A lone histidine stands out among the methionines, leucines and polar side chains of this largely helical site on small ribosomal subunit protein bS16, from Legionella pneumophila subsp. pneumophila. The binder is a nanobody, numbered sequentially along its chain rather than by an antibody scheme. Every structure and outcome here is a computed prediction, not a laboratory measurement.

Target sequence: MVVIRLSRAGAKKRPFYHMVVTDSRKRRDGNYIERIGYFNPVARGQEVKLHIDMDKMTHWQKVGAQLSDRVSALLKEHSKKSETAA

Starting nanobody: EVQLVESGGGLVQPGGSLRLSCAASRFSIRYFIMYWVRQAPGKGLEWVSEISHDGSDTKYPDSVKGRFTISRDNAKNTLYLQMNSLRPEDTAVYYCAAGLFKYSGSGGGSFDYRGQGTLVTVSS

Here is the predicted structure of the unmutated complex.
């Protein structure tokens, strides 16, 4: 099963996440298929909090990729902020 | 509060056409797979169409393929369904729905958001 999930990359007090495509049926020891974005929960000012390559997301959706619960919740909340902020 | 509001339903003769619209508010549809689903009186919910985030991939069941066309305009935060060659069996309440990556293959899966519906009646 192919899953889009968050992979922690930041320091202990500076969390940062890559959004990565993984195969849950294989190894999980830091190897992933592809990075498609990132999430910076502590983004400030003009820093981008969430970035997703939508072309890549669409590609993986077409081949049956699932979203992890964390990614799903993140996108749902982000979608509301994007609409109200615009 | 998040809303999806469908419009464009009505009474039409067999063979006729209708264009449905779905306006989203308080959330951006650009991150969601969008759907049209319908429910005939006394029946269960039936999947009618699916469209990917950027509109590049569309899917239809055989019952409507070739007659219905789903489209989206992410800049206007709106989803559409063009229905041609309508038949009496297309009579139903049509709902706009949004889901994150919830393609299960069975249709009618769980949606994150769904509107209140618009009635389409196809009758002579």
């Amino acid at each position: 099963m192919v899953v889009i999930r968050l992979s922690r990359a930041g320091a202990k007090k500076r969390p940062f996440y890559h959004m990565v495509v993984t195969d849950s049926r294989k190894r999980r020891d830091g190897n992933y298929i592809e990075r498609i974005g990132y999430f910076n929960p502590v983004a400030r000012g003009q820093e981008v909090k969430l970035h997703i390559d939508m072309d890549k997301m669409t590609h993986w959706q077409k081949v049956g990729a699932q979203l992890s619960d964390r990614v799903s919740a993140l996108l749902k909340e982000h979608s509301k902020k994007s609409e109200t902020a615009a | 509060e998040v809303q999806l509001v469908e419009s464009g339903g009505g009474l039409v003769q067999p063979g006729g056409s209708l264009r449905l619209s779905c306006a989203a508010s308080r959330f951006s549809i650009r991150y969601f797979i969008m759907y049209w689903v319908r429910q005939a009186p006394g029946k269960g919910l039936e999947w009618v169409s699916e469209i990917s985030h950027d509109g590049s991939d569309t899917k239809y069941p055989d019952s409507v393929k070739g007659r219905f066309t789903i489209s989206r305009d992410n800049a206007k935060n709106t989803l559409y369904l063009q229905m041609n060659s309508l038949r009496p069996e297309d009579t139903a309440v049509y709902y706009c729905a949004a889901g994150l990556f919830k393609y299960s293959g069975s249709g009618g899966g769980s949606f994150d958001y769904r509107g209140q519906g618009t009635l389409v009646t196809v009758s002579s």

In the starting model, the binder's CDR1 lies against target Met54, His78 and Ser79, CDR2 meets target Gln61 and Lys62, and CDR3 reaches target Leu67 and Lys76. This design is the first baseline.

## Variant 1: F101A

F101A, in CDR3, increases predicted affinity. The binder's Phe101 rests against target Ile4, Met57, Trp60, Gln61, Ala65 and Leu67, whereas alanine only grazes Gln61. Elsewhere, binder Leu100 gains a backbone hydrogen bond to target Gln61, and binder Phe27 picks up target Ser79. The ring looks well packed, but its bulk may keep the neighbouring backbone from settling. Ala101 enters the baseline.

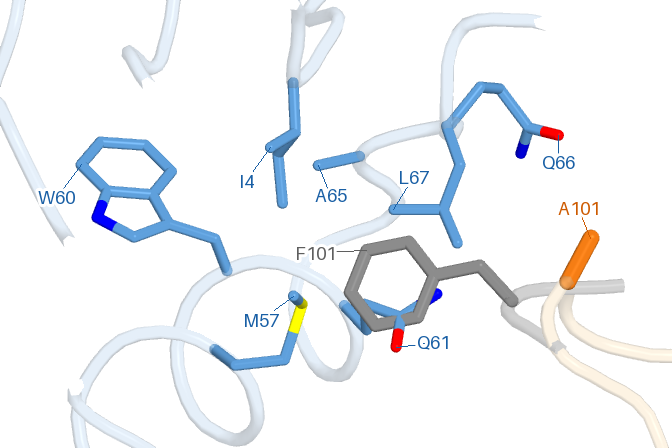
F101A, with the old side chain gray, the new one orange, and target residues including Met57, Trp60, Gln61 and Leu67 blue. These views use one predicted model apiece and draw its polar contacts as dashes; a bond that most other predictions lack is treated as absent in the text.

## Variant 2: F27W, D57R, K102N

With F27W in CDR1, D57R in CDR2 and K102N in CDR3, the design ranks far lower. In the baseline, binder Phe27 lies on target Ser79 and Lys80, binder Asp57 leans on target Lys62, and binder Lys102 hardly reaches the target. The variant cannot be placed reliably. Arginine beside a lysine could be repulsive, and tryptophan could be too large, but neither idea is tested separately.

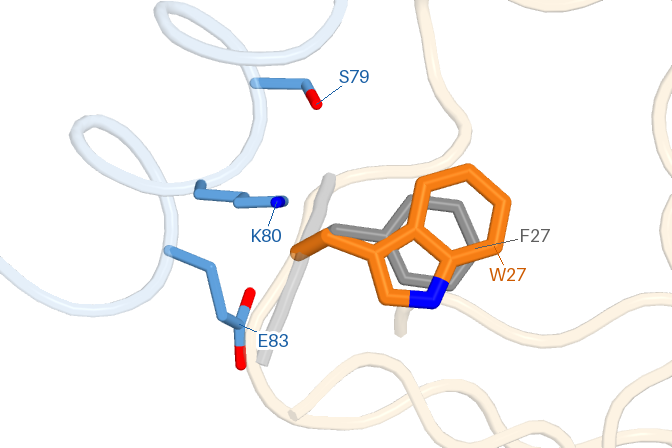
F27W near target Ser79, Lys80 and Glu83, with the variant overlaid on the baseline pose.

## Variant 3: H53Q, A101N, K102R

Combining H53Q in CDR2 with A101N and K102R in CDR3 makes the modelled interaction stronger. Binder Gln53 keeps the histidine's contact with target Met54 and its hydrogen bond to Gln61, though not the one to Thr58. Where alanine did little, binder Asn101 fits against target Gln66 and Leu67, hydrogen bonding to the Leu67 backbone and to Ser72. Target Lys62 gains hydrogen bonds from binder Ser56 and, through its backbone, from binder Arg102.

Pairing polar side chains with exposed target backbone plausibly helps, although no single mutation can take the credit. All three carry forward.

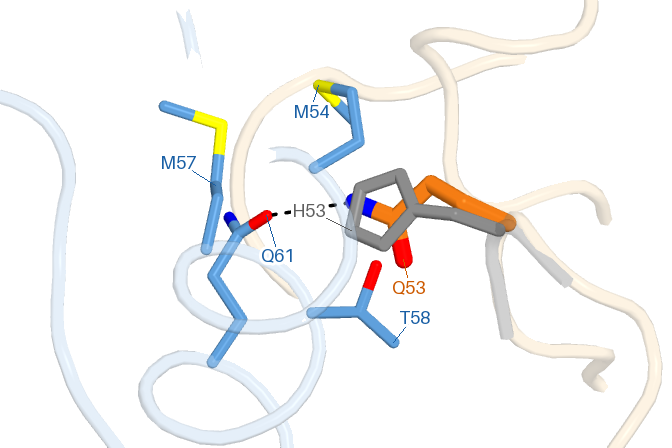
H53Q beside target Met54, Met57, Thr58 and Gln61.

## Variant 4: Y31S

Predicted affinity decreases sharply with Y31S in CDR1. The binder's Tyr31 spans target Met54, Leu75, His78, Ser79 and Ser82, and hydrogen bonds to His78, the site's lone histidine. With serine, no dependable binding mode emerges. A hydroxyl on so short a side chain probably cannot stand in for a ring that bridges two helical stretches.

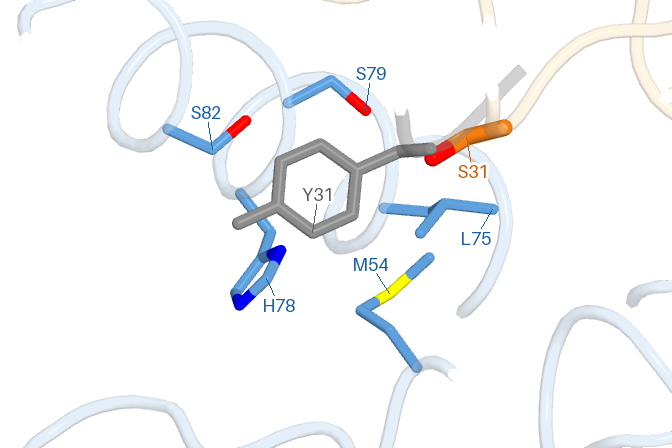
Y31S among target Met54, Leu75, His78, Ser79 and Ser82.

## Variant 5: D112W

D112W, late in CDR3, ranks lower than the baseline. Binder Asp112 forms a salt bridge with target Lys76, which tryptophan exchanges for packing against Lys76 and Ser72. The hydrogen bond from binder Asn101 to target Ser72 also goes, as does a close approach between binder Asp54 and target Asp55. The added surface apparently does not repay the lost polar pairings, so Asp112 stays.

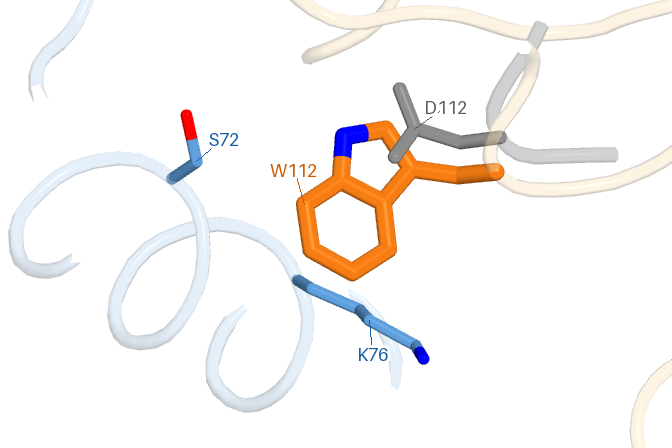
D112W next to target Ser72 and Lys76.

## Variant 6: Y31D

Back in CDR1, Y31D makes the modelled interaction much weaker. The aspartate still touches target Met54, Leu75 and Ser79, hydrogen bonds to His78, and adds a bond to the Ser79 backbone. However, it no longer packs against His78 or Ser82. CDR2 contacts rearrange, and binder Val2 leaves target Lys80. Hydrogen bonds seem a poor substitute for the ring here, and a charge beside methionine and leucine is likely costly to desolvate.

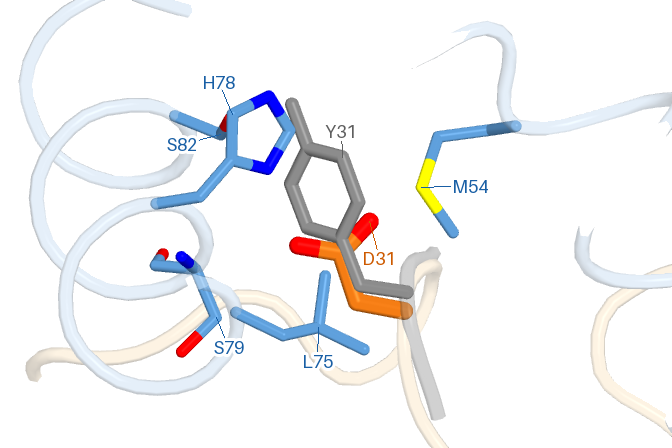
Y31D with target Met54, Leu75, His78 and Ser79.

## Variant 7: R30N, F32M, D54K

R30N and F32M in CDR1, together with D54K in CDR2, rank far below the baseline. Beforehand, binder Arg30 skims target Met54, binder Phe32 sits on target Ser79, and binder Asp54 is close to the like charge of target Asp55. A lysine there sounds attractive, but the variant has no trustworthy pose in which to check it. Any of the three mutations could be responsible, and none is kept.

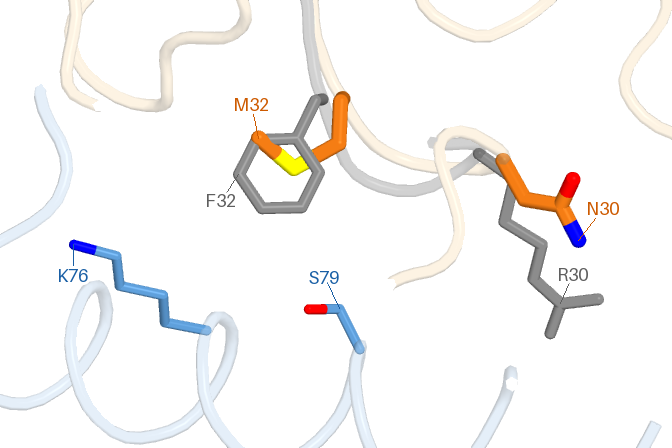
F32M and R30N superimposed on the baseline pose, with target Lys76 and Ser79.

## Variant 8: D54E, N101Q, D112Y

D54E in CDR2 plus N101Q and D112Y in CDR3 cause a large decrease in predicted affinity. The model leaves the binder's position uncertain, so only the old contacts offer clues. Glutamate retains the negative charge near target Asp55, glutamine lengthens the amide side chain that bonded to target Leu67 and Ser72, and tyrosine cannot form the salt bridge to target Lys76. Their separate costs are unknown.

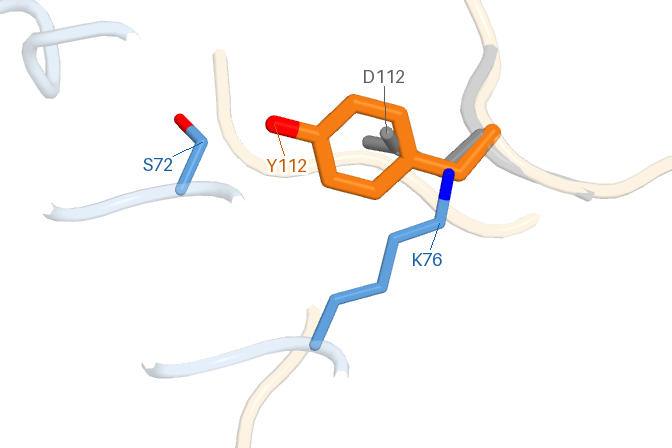
D112Y by target Ser72 and Lys76, with the variant placed on the baseline pose.

## Variant 9: I33T

The modelled interaction gets far weaker with I33T in CDR1. Binder Ile33 makes only glancing contact with target Gln61, yet the threonine variant finds no convincing placement. Direct contacts do not explain this. One possibility is that the hydrophobic isoleucine supports the binder's own loops.

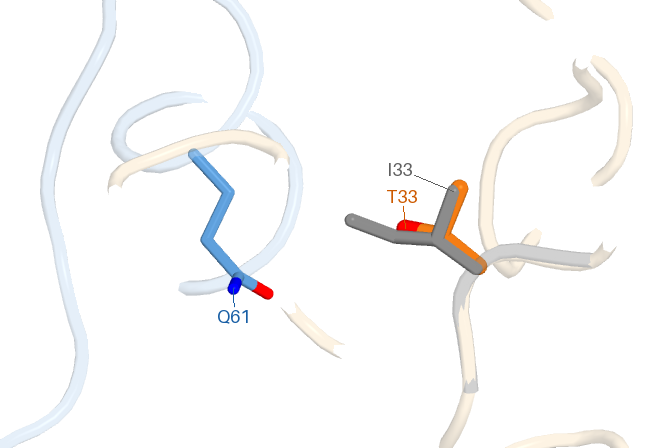
I33T and target Gln61, shown on the baseline pose.

## Variant 10: I33S

I33S, at the same CDR1 position, also ranks far lower. Again a marginal contact with target Gln61 gives way to an unresolved complex. Both small polar replacements fare badly, which fits a structural role for binder Ile33 without proving it. The isoleucine remains.

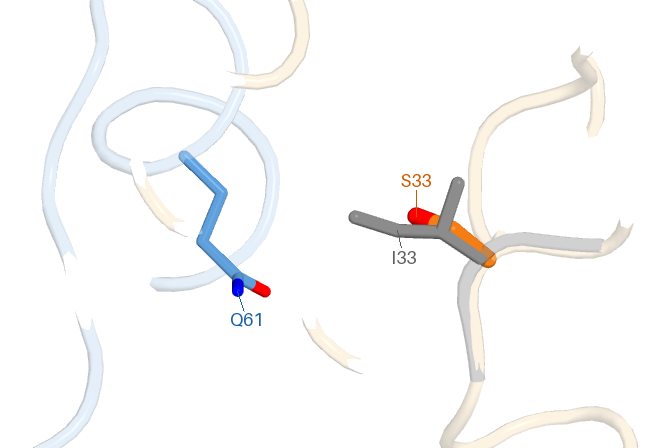
I33S near target Gln61, overlaid on the baseline pose.

## Variant 11: Y31T

Y31T in CDR1 decreases predicted affinity steeply. Threonine retains contact with target Met54 and Leu75 and makes a backbone hydrogen bond to Gln61, but gives up His78, Ser79 and Ser82. Binder Phe32 loses target Ser79, and binder Gln53 loses target Met54 and Gln61, although binder Asp54 gains a salt bridge to target Lys62. Taken together, serine, aspartate and threonine suggest that this position needs tyrosine's reach and broad face.

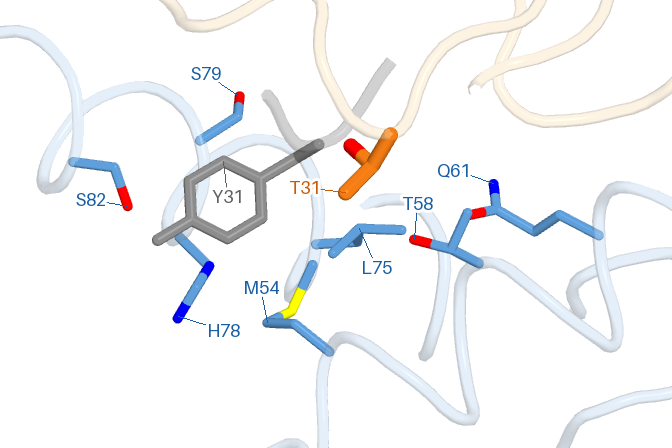
Y31T amid target Met54, Gln61, Leu75, His78 and Ser79.

## Variant 12: N101K

Introducing N101K into CDR3 leaves the design ranked much lower. The binder's Asn101 hydrogen bonds to target Ser72 and the Leu67 backbone, while the lysine variant yields no reliable geometry. Lysine is long and charged, and its side chain cannot accept a hydrogen bond. Since alanine also outranks phenylalanine here, limited room is a reasonable inference.

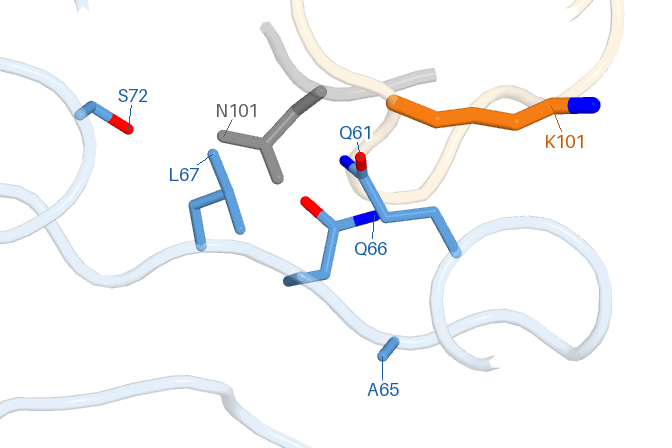
N101K set on the baseline pose, near target Gln61, Gln66, Leu67 and Ser72.

## Variant 13: D54N

With D54N in CDR2, the modelled interaction gets stronger. Binder Asp54 holds a negative charge near target Asp55. Asparagine, similar in shape but neutral, hydrogen bonds to that aspartate and rests against target Thr58, so a likely repulsion becomes a favorable pairing.

Binder Tyr31 also reaches target Ile52, and binder Gln53 bonds to target Thr58. The hydrogen bonds from binder Ser56 to target Lys62 and from binder Asn101 to target Ser72 disappear. Asn54 joins the baseline.

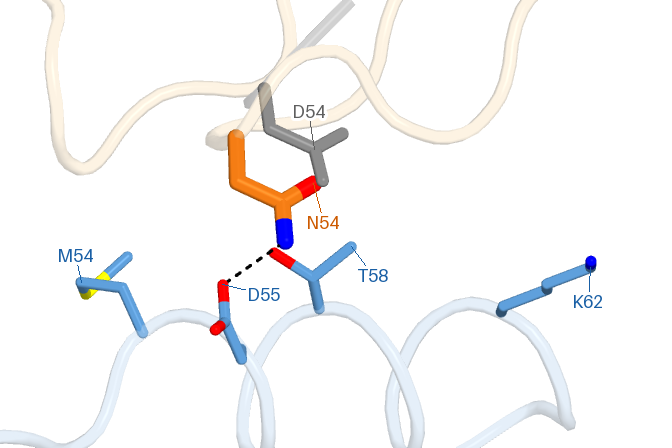
D54N facing target Met54, Asp55, Thr58 and Lys62.

## Variant 14: Q53I, N54D, N101G

Q53I and N54D in CDR2, with N101G in CDR3, greatly decrease predicted affinity. Binder Ile53 touches target Gln61 but cannot make glutamine's hydrogen bonds. Binder Asp54 trades the bond to target Asp55 for a salt bridge with Lys62, and binder Gly101 holds target Leu67 only backbone to backbone.

The pose shifts, binder Tyr31 loses target Ile52, and binder Leu100 and Arg102 lose their hydrogen bonds. Undoing D54N probably contributes, though its share cannot be separated from the others.

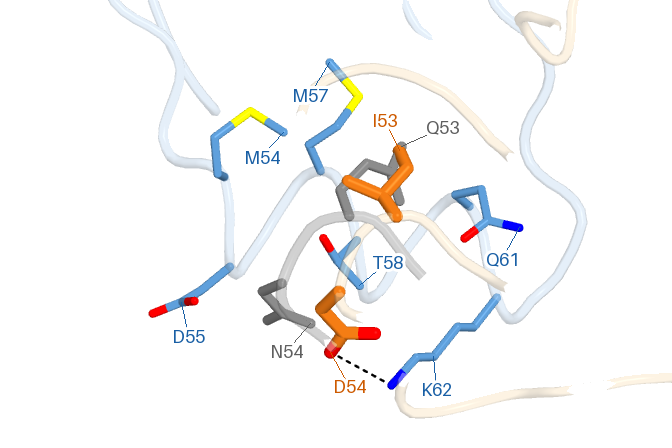
Q53I and N54D with target Asp55, Thr58, Gln61 and Lys62.

## Variant 15: R30Y, G99A, N101F

The variant carrying R30Y in CDR1 and G99A and N101F in CDR3 ranks lower. Binder Tyr30 settles on target Met54, which arginine only brushed, and binder position 99 has no consistent target contact either way. Binder Phe101 loses asparagine's hold on target Leu67 and merely grazes Gln61, without recovering its starting contacts. Binder Tyr113 also leaves target Lys76. This fits a preference for a compact residue at 101, but does not isolate it.

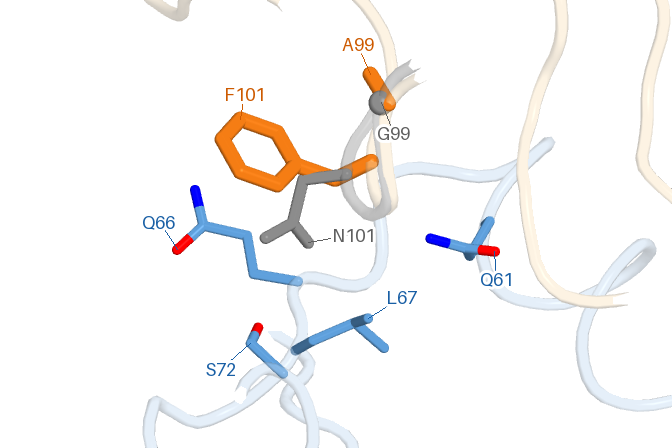
N101F and G99A with target Gln61, Gln66, Leu67 and Ser72.

## Variant 16: N54R

N54R in CDR2 leaves predicted affinity essentially unchanged. Arginine gives up asparagine's contacts with target Asp55 and Thr58 and lies against target Met54, while binder Asp57 gains a salt bridge to target Lys62. The tie suggests that removing the negative charge matters more than making one particular hydrogen bond. The baseline keeps Asn54.

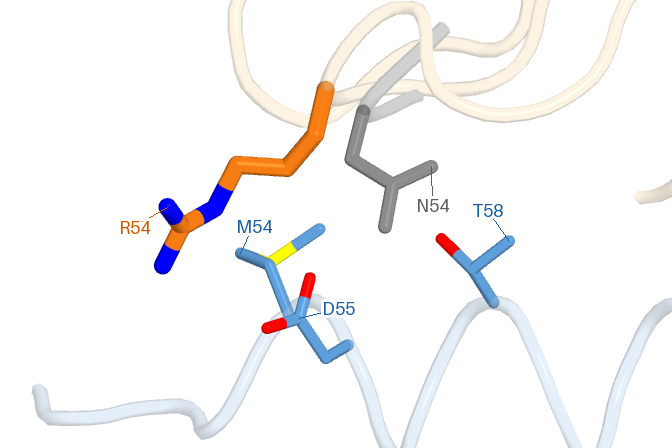
N54R beside target Met54, Asp55 and Thr58.

## The final design

The best design overall carries H53Q, D54N, F101N (by way of alanine) and K102R, and ranks far higher than the starting nanobody.

Final sequence: EVQLVESGGGLVQPGGSLRLSCAASRFSIRYFIMYWVRQAPGKGLEWVSEISQNGSDTKYPDSVKGRFTISRDNAKNTLYLQMNSLRPEDTAVYYCAAGLNRYSGSGGGSFDYRGQGTLVTVSS

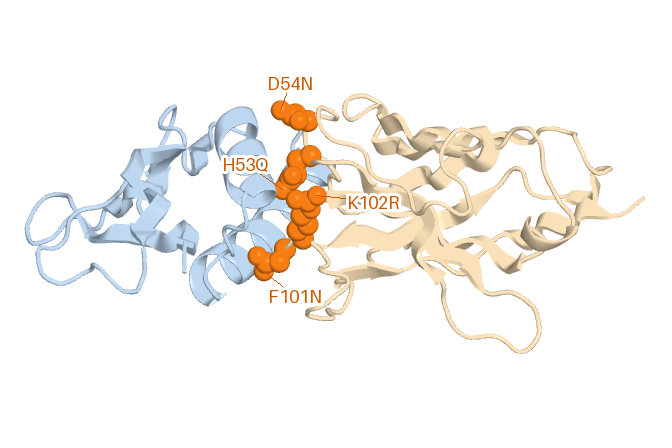
The whole final complex, with the target pale blue, the binder pale orange, and side chains that differ from the start as orange spheres.

## What this target wants

In CDR1, the predictions favor tyrosine at binder position 31, spread across target Ile52, Met54, Leu75, His78 and Ser79. They also favor keeping the hydrophobic binder Ile33, despite its minimal contact.

In CDR2, asparagine and arginine at binder position 54 serve about equally near target Asp55. In CDR3, the models prefer a compact side chain at 101 and an aspartate at 112 to pair with target Lys76. Binder Gln53, Asn101 and Arg102 are favored as a group, supplying hydrogen bonds to target Thr58 and Gln61 and to the backbone of Leu67 and Lys62.

On the binder, the predictions argue against small polar residues at 31 or 33, a negative charge at 54, a long or bulky side chain at 101, and trading the salt bridge at 112 for aromatic packing.